# Mutating an antibody Fv against an amino acid-binding protein

The target is an amino acid-binding protein, or possibly one domain of it. Its site combines helical surfaces, where charged and hydrophobic side chains mingle, with a loop that presents a phenylalanine.

Target sequence: MNIESITKVTQDIVLEGNKPAKEVAQTIGKPYSTLLREINPFDDNAKLGAGTLMDILKATNEVRPLEYIAQCIGYTLKPRVN

Starting Fv: VH: QVQLQESGPGLVKPSETLSLTCTVSGFSMELSGLHWVRQAPGKGLEWLGVINDLGRTKYNTPFTSRLTISVDTSKNQFSLKLSSVTAADTAVYYCARNYGGGEFHWGQGTLVTVSS VL: EIVLTQSPDFQSVTPKEKVTITCRASQSVFYSLHWYQQKPDQSPKLLIKHASELLSGIPSRFSGSGSGTDFTLTINSLEAEDAATYYCQQDSTFRYTFGQGTKLEIK

Structure prediction before any mutation:
Amino acid sequence: MNIESITKVTQDIVLEGNKPAKEVAQTIGKPYSTLLREINPFDDNAKLGAGTLMDILKATNEVRPLEYIAQCIGYTLKPRVN
Amino acid sequence: QVQLQESGPGLVKPSETLSLTCTVSGFSMELSGLHWVRQAPGKGLEWLGVINDLGRTKYNTPFTSRLTISVDTSKNQFSLKLSSVTAADTAVYYCARNYGGGEFHWGQGTLVTVSS
Amino acid sequence: EIVLTQSPDFQSVTPKEKVTITCRASQSVFYSLHWYQQKPDQSPKLLIKHASELLSGIPSRFSGSGSGTDFTLTINSLEAEDAATYYCQQDSTFRYTFGQGTKLEIK
């Protein structure tokens, strides 16, 4: 796996996903400018917290950041069968 | 509307420095990746490097000793300097911008010829 | 450095045929692989982002698949206007790379 960080993968789904990024910020209850800084992999001072990541996954219904984490530690994701 | 336009000399002498400026409009510099890409005649695309709005750069490995990319946010410009050029540096040079890692929006490209 | 190797380098194709272009990465790039089309004297045009996401305004005959190291661009029924050079590009790191290109011509 050769992706710079989980922050990069998360930025991709927020900025390029099927929901406008401002709408994602509103859904997770976070100011838009704060969300942008936290998902900016170039910003040394902003950190993407696990709670914010979870909120983003729920708001976007995207699994790629979680899939990235799993692959980094030698696992794959399988959807739950209900 | 995002727009990018390259400018600079179309002819540069060998051993001199190739210098280009890209003037940008229609977007915020925040989260912008500002890229230079070139294409030698009849050849493929070659990524040269990127600078973000905080001034951090990444360069393609063969160019680390010769390439400088800089940004002037007050003028909505970013620039390329490539030192010690040879005929191998003759190419169409594109500037490009992405937002966060998304789609490149490309300039028209400008041909730079390295010749005596 | 992540090297992207496309296959084939060149292909002459009959209209309405299916065209498949592959891109192999020297290291995993996850889904951070994108496909561009470039016609002569034009800037590159993004067709597909993140391996399989077709951009708005791109004809549905284009599709992409893959993840990790092996990726495919497919044109299901080639049109004359699809004659161009196609590039894969990765941005899994901040040092982007392009494949060497695949030139498609119409027979």

Nothing here is measured in the lab: every structure and every effect is a computed prediction. Numbering is sequential along each chain. Binder residues carry VH or VL, and unprefixed residues are the target's. Each mutant is made from the best design so far, the reference, and compared with it.

## Mutant 1

With L to N at VH position 31 and S to F at VL position 28, the mutant is predicted to perform worse than the reference. VH L31 in CDR-H1 rests against L36 and N40, while VL S28 in CDR-L1 only grazes N2. Losing a hydrophobic contact may be the cost, but the mutant has no reliable pose to show it.

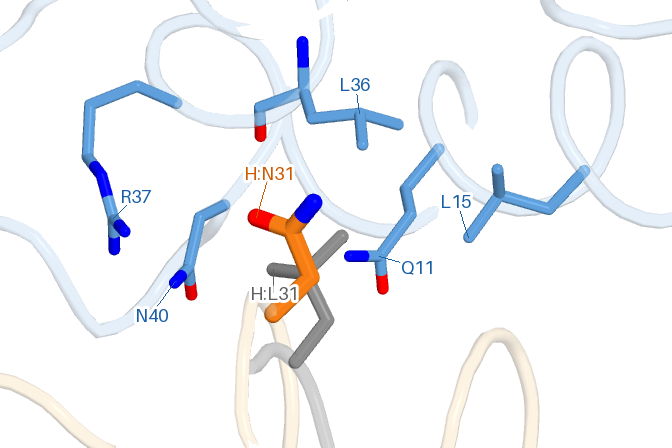
L to N at VH position 31 near L15, L36, R37 and N40, with the old side chain gray, the new one orange and target residues blue. The close-ups each come from a single predicted structure, whose polar contacts are dashed; the discussion ignores those that don't recur across predictions.

## Mutant 2

N to L at VH position 52, G to E at VH position 100 and D to E at VL position 91 make predicted binding inferior. In the reference, VH N52 touches F42, VH G100 lies near D12, and VL D91 forms a salt bridge with K8. The new pose is uncertain, so repulsion from D12 or a disturbed salt bridge remain guesses.

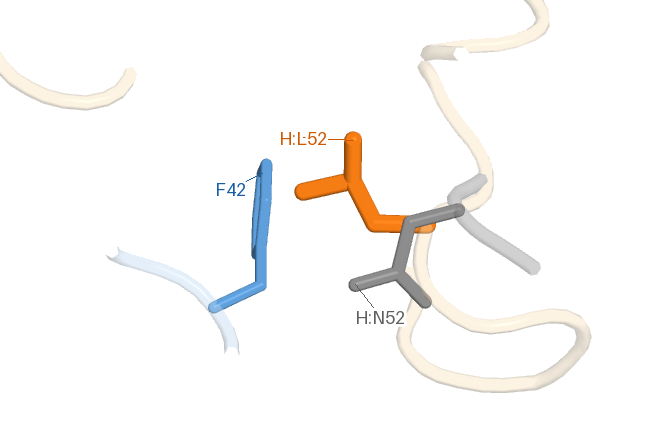
N to L at VH position 52 beside F42, with the mutant laid onto the earlier pose.

## Mutant 3

The expected effect on affinity of G to K at VH position 101 is detrimental. This CDR-H3 glycine skims Q11, D12 and E16, so lysine looks electrostatically attractive. The mutant cannot be placed reliably; perhaps the loop needs glycine's small size or flexibility.

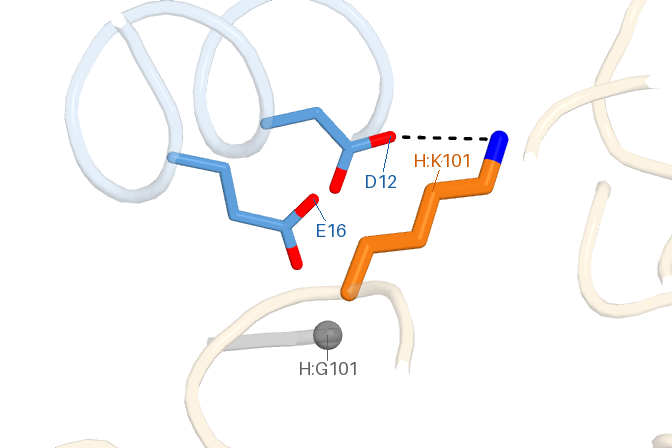
G to K at VH position 101, with D12 and E16.

## Mutant 4

After G to D at VH position 102, F to Y at VL position 30 and S to L at VL position 92, the binder shows a predicted gain in affinity and becomes the reference. VL S92 touches I3, whereas VL L92 lies against S5 and Y68 and hydrogen-bonds to S5 through its backbone. VL Y30 adds hydrogen bonds to E67 and the R64 backbone. VH D102, however, puts negative charge beside E16, the glycine's hydrogen-bond partner.

Elsewhere, VH L31, VH D53 and VH L54 engage R37, while VH Y99 leaves L15 and VL Y31 loses its bond to E67. This mutant alone cannot assign the credit.

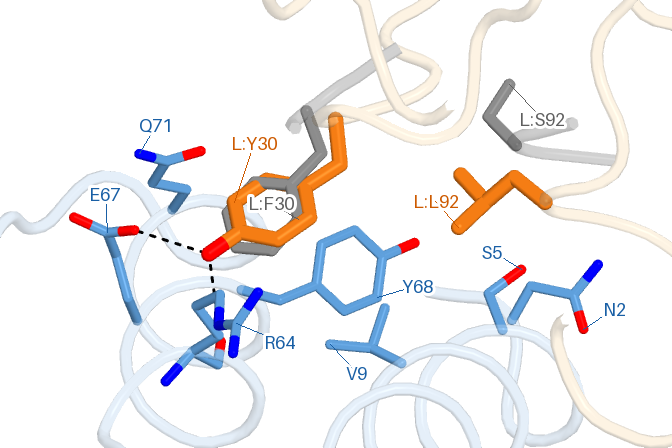
F to Y at VL position 30 and S to L at VL position 92, with S5, V9, R64, E67 and Y68.

## Mutant 5

With N to Y at VH position 52 and R to K at VH position 56, modelled binding gets worse. In CDR-H2, the tyrosine keeps the asparagine's current hydrogen bond to the F42 backbone and reaches D44, but the lysine loses the arginine's bond to N45. VH D53 also ends up near the like-charged D43. These costs may outweigh the added contact.

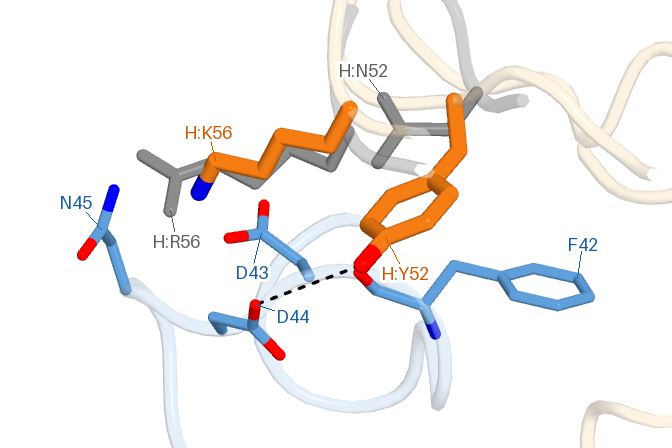
N to Y at VH position 52 and R to K at VH position 56, with F42, D43, D44 and N45.

## Mutant 6

The predicted effect of L to H at VH position 31 and N to W at VH position 52 is strongly negative. In the reference, VH L31 leans on L36 and R37, and VH N52 bonds to the F42 backbone. No dependable pose emerges; histidine's polarity or tryptophan's bulk could be responsible.

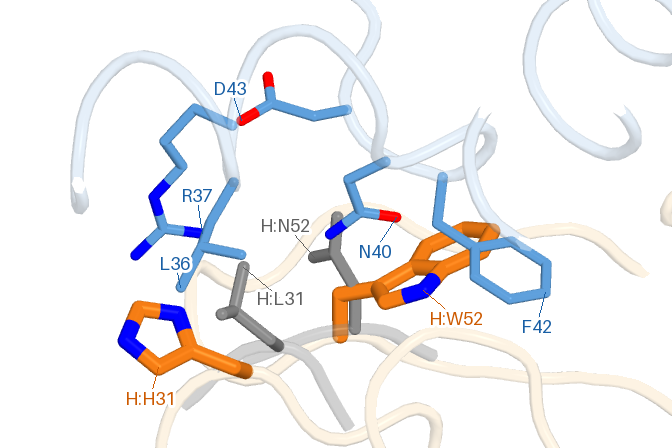
L to H at VH position 31 and N to W at VH position 52, laid onto the earlier pose near L36, R37 and F42.

## Mutant 7

The mutant with N to H at VH position 52 is predicted to perform on par with the reference, which stays. Histidine trades the bond to the F42 backbone for one to N40 and still touches F42, while VH R56 gains a salt bridge with D43. It looks like an even exchange between polar side chains.

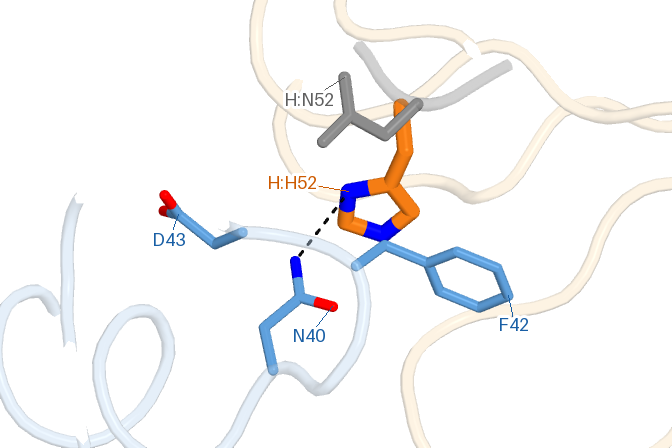
N to H at VH position 52, with N40, F42 and D43.

## Mutant 8

L to N at VL position 92 makes predicted binding far inferior. This CDR-L3 leucine sits against S5 and Y68, and its replacement leaves no trustworthy pose. Asparagine is similar in size but polar, which suggests that hydrophobic character matters here.

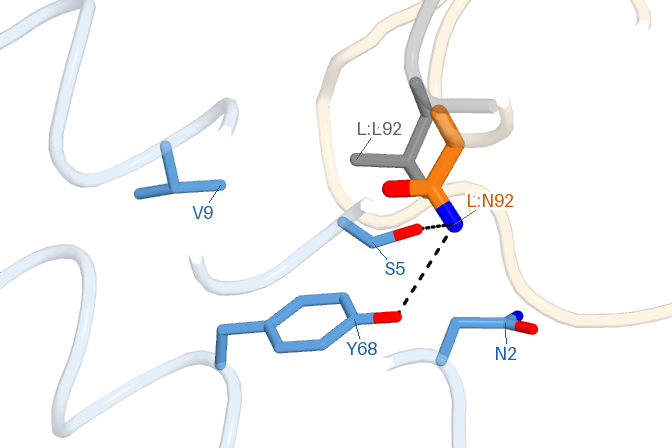
L to N at VL position 92, with N2, S5, V9 and Y68.

## Mutant 9

The expected effect of T to K at VL position 93 and F to R at VL position 94 is severely detrimental. VL T93 only brushes the target, but VL F94 lies against E4 and F42. Losing that ring is a plausible cause, though the mutations come together and the new pose is unresolved.

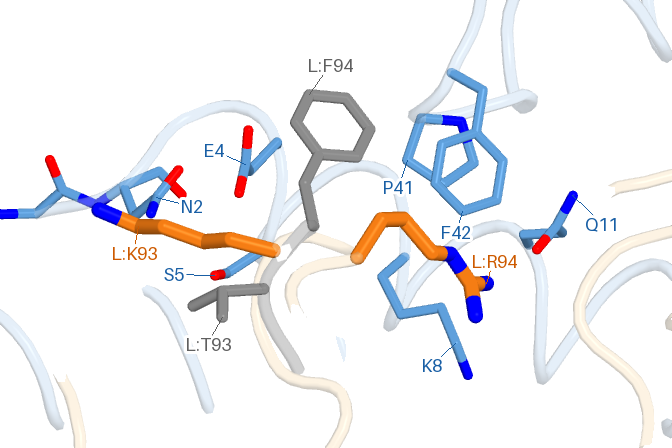
T to K at VL position 93 and F to R at VL position 94, laid onto the earlier pose near E4, S5, K8 and F42.

## Mutant 10

After R to Q at VH position 56 and Y to F at VL position 30, predicted affinity rises, and both mutations are carried forward. VH Q56 hydrogen-bonds to D43 in place of the arginine's partner, N45. The restored VL F30 gives up the tyrosine's hydrogen bonds and regains Q71. The VH G101 backbone also bonds to E16, and VL E53 pairs with R64. Either mutation could drive the gain.

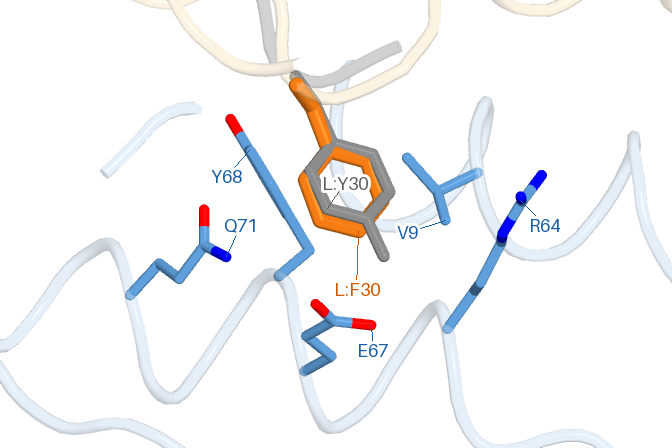
Y to F at VL position 30, with V9, R64, E67, Y68 and Q71.

## Mutant 11

With D to G at VH position 102, modelled binding gets better, giving a new reference. The aspartate bonds to E16 through its backbone but also holds a carboxylate near that acidic side chain. Glycine makes no persistent contact, so relief of repulsion is the likely benefit. Meanwhile VH E30 bonds to Y32, and VH Q56 bonds to N40 and settles against F42.

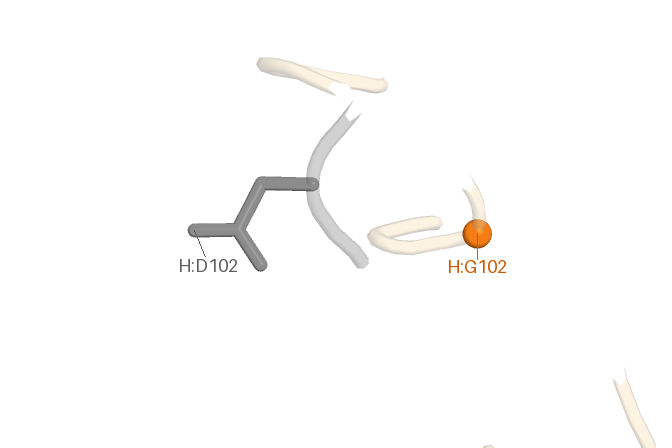
D to G at VH position 102, with the old binder laid onto the new pose and no target residue close enough to draw.

## Mutant 12

The predicted effect of F to S at VL position 30 is neutral, and the reference keeps phenylalanine. The ring spans V9, R64, E67, Y68 and Q71, whereas serine reaches only Y68. New interactions may compensate: VH K58 with E4, VL S28 with Q71, and VL H50 with R64.

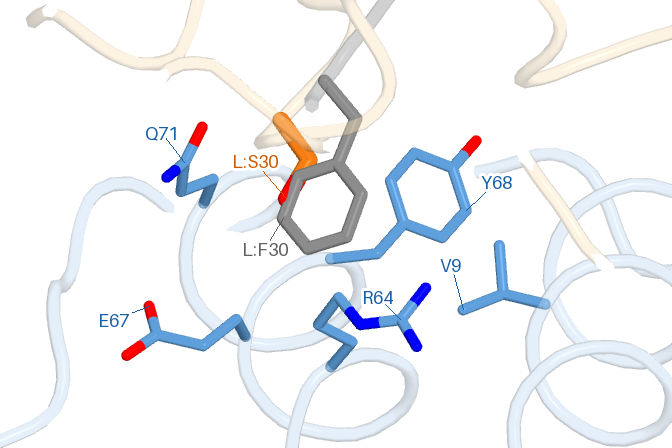
F to S at VL position 30, with V9, R64, E67, Y68 and Q71.

## Mutant 13

With Y to E at VL position 31 and F to H at VL position 94, the mutant is predicted to perform worse. VL Y31 lies along R64 and bonds to E67, while glutamate confronts E67 with a like charge. VL H94 keeps F42 but loses the phenylalanine's hold on E4 and P41. Both changes could contribute.

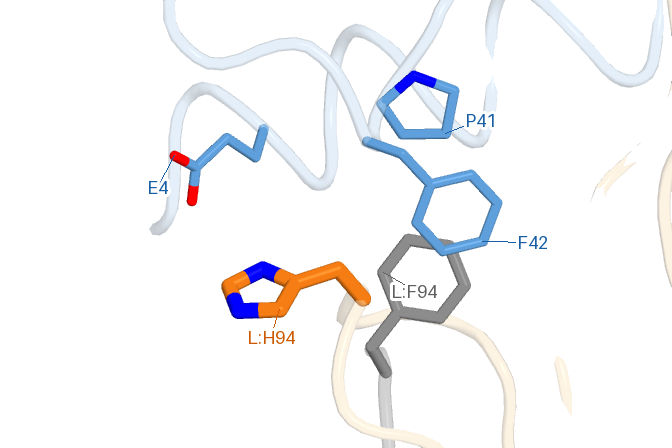
F to H at VL position 94, with E4, P41 and F42.

## Mutant 14

G to F at VH position 100 makes computed binding inferior. Glycine only skirts K8, D12, L15 and E16, while the ring makes real contact with L15 and N40. But VH L31 loses L15, VH Q56 loses its bond to N40, and VH E30 its bond to Y32. The added bulk seems to displace useful neighbours.

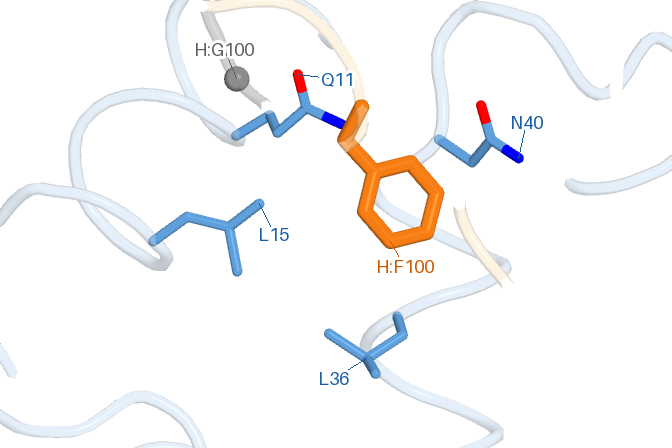
G to F at VH position 100 near Q11, L15, L36 and N40, with the old binder laid onto the new pose.

## Mutant 15

The expected effect of N to V at VH position 52, K to R at VL position 49 and T to Y at VL position 93 is severely detrimental. In the reference, VH N52 touches F42, framework residue VL K49 pairs with E16, and VL T93 bonds to S5. Without a credible new pose, the contacts cannot say which change matters.

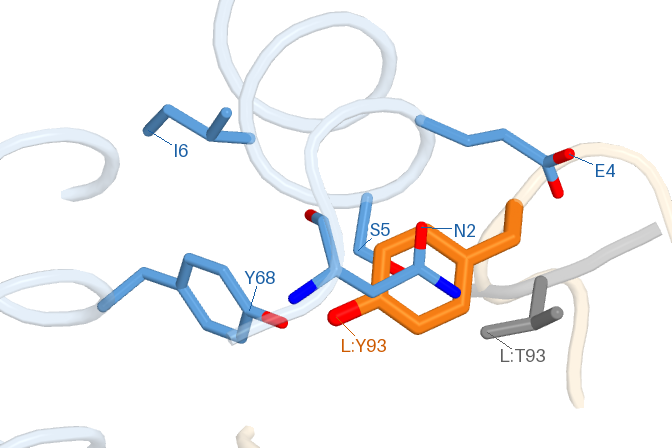
T to Y at VL position 93, laid onto the earlier pose near N2, E4, S5 and Y68.

## Mutant 16

After Q to V at VH position 56 and F to I at VL position 30, the binder shows a large predicted loss in affinity. Valine keeps F42 but cannot make glutamine's bond to N40, and isoleucine retains only E67 and Y68 from the ring's contacts. VH K58 also loses D44, and VL Y31 its bond to E67. Since serine is tolerated at VL position 30, reduced packing there is a poor explanation; the valine or isoleucine's branched shape may be at fault.

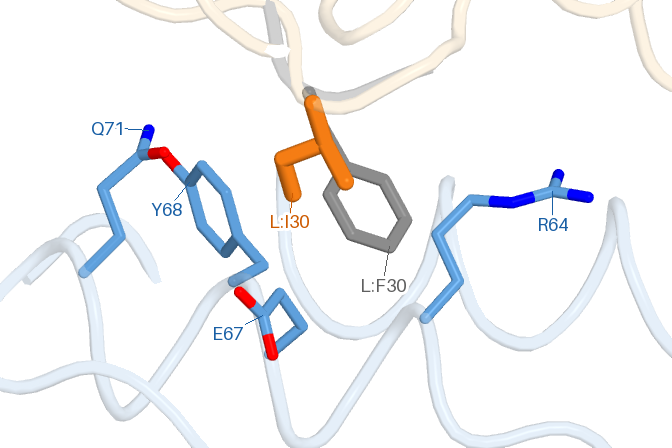
F to I at VL position 30 near R64, E67, Y68 and Q71, with the old binder laid onto the new pose.

## The resulting design

The best overall is mutant 11: VH: QVQLQESGPGLVKPSETLSLTCTVSGFSMELSGLHWVRQAPGKGLEWLGVINDLGQTKYNTPFTSRLTISVDTSKNQFSLKLSSVTAADTAVYYCARNYGGGEFHWGQGTLVTVSS VL: EIVLTQSPDFQSVTPKEKVTITCRASQSVFYSLHWYQQKPDQSPKLLIKHASELLSGIPSRFSGSGSGTDFTLTINSLEAEDAATYYCQQDLTFRYTFGQGTKLEIK

It is predicted to bind far better than the start, with a confidently modelled interface, yet differs only by R to Q at VH position 56 and S to L at VL position 92.

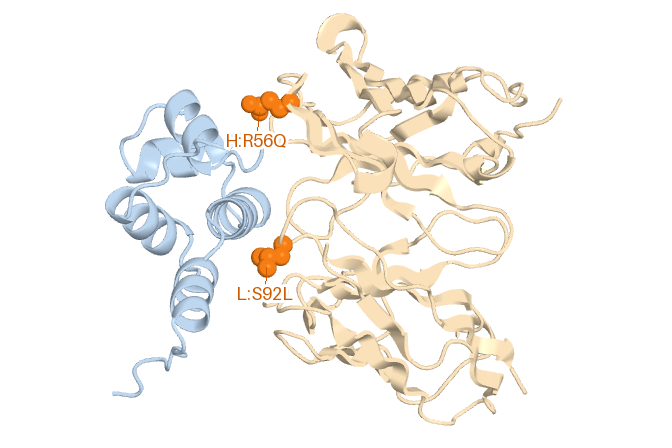
The whole complex, with the target pale blue, the binder pale orange and side chains that differ from the start as orange spheres.

## What this target wants

The predictions favor a hydrophobic CDR-L3, most clearly VL L92 against S5 and Y68, and probably VL F94 against P41 and F42. Around N40 and F42 they favor moderately sized polar residues: asparagine or histidine at VH position 52 and, though never tested alone, VH Q56. VH L31 on L15 and L36 and VL Y31 on R64 and E67 also look worth keeping, as do the salt bridges to K8, E16, D44 and R64. VL position 30, despite its broad contacts, accepts phenylalanine or serine.

In CDR-H3, the predictions favor glycine at VH positions 100 to 102. They argue against bulky side chains in that stretch, added negative charge beside E16 and probably E67, and a polar replacement for VL L92.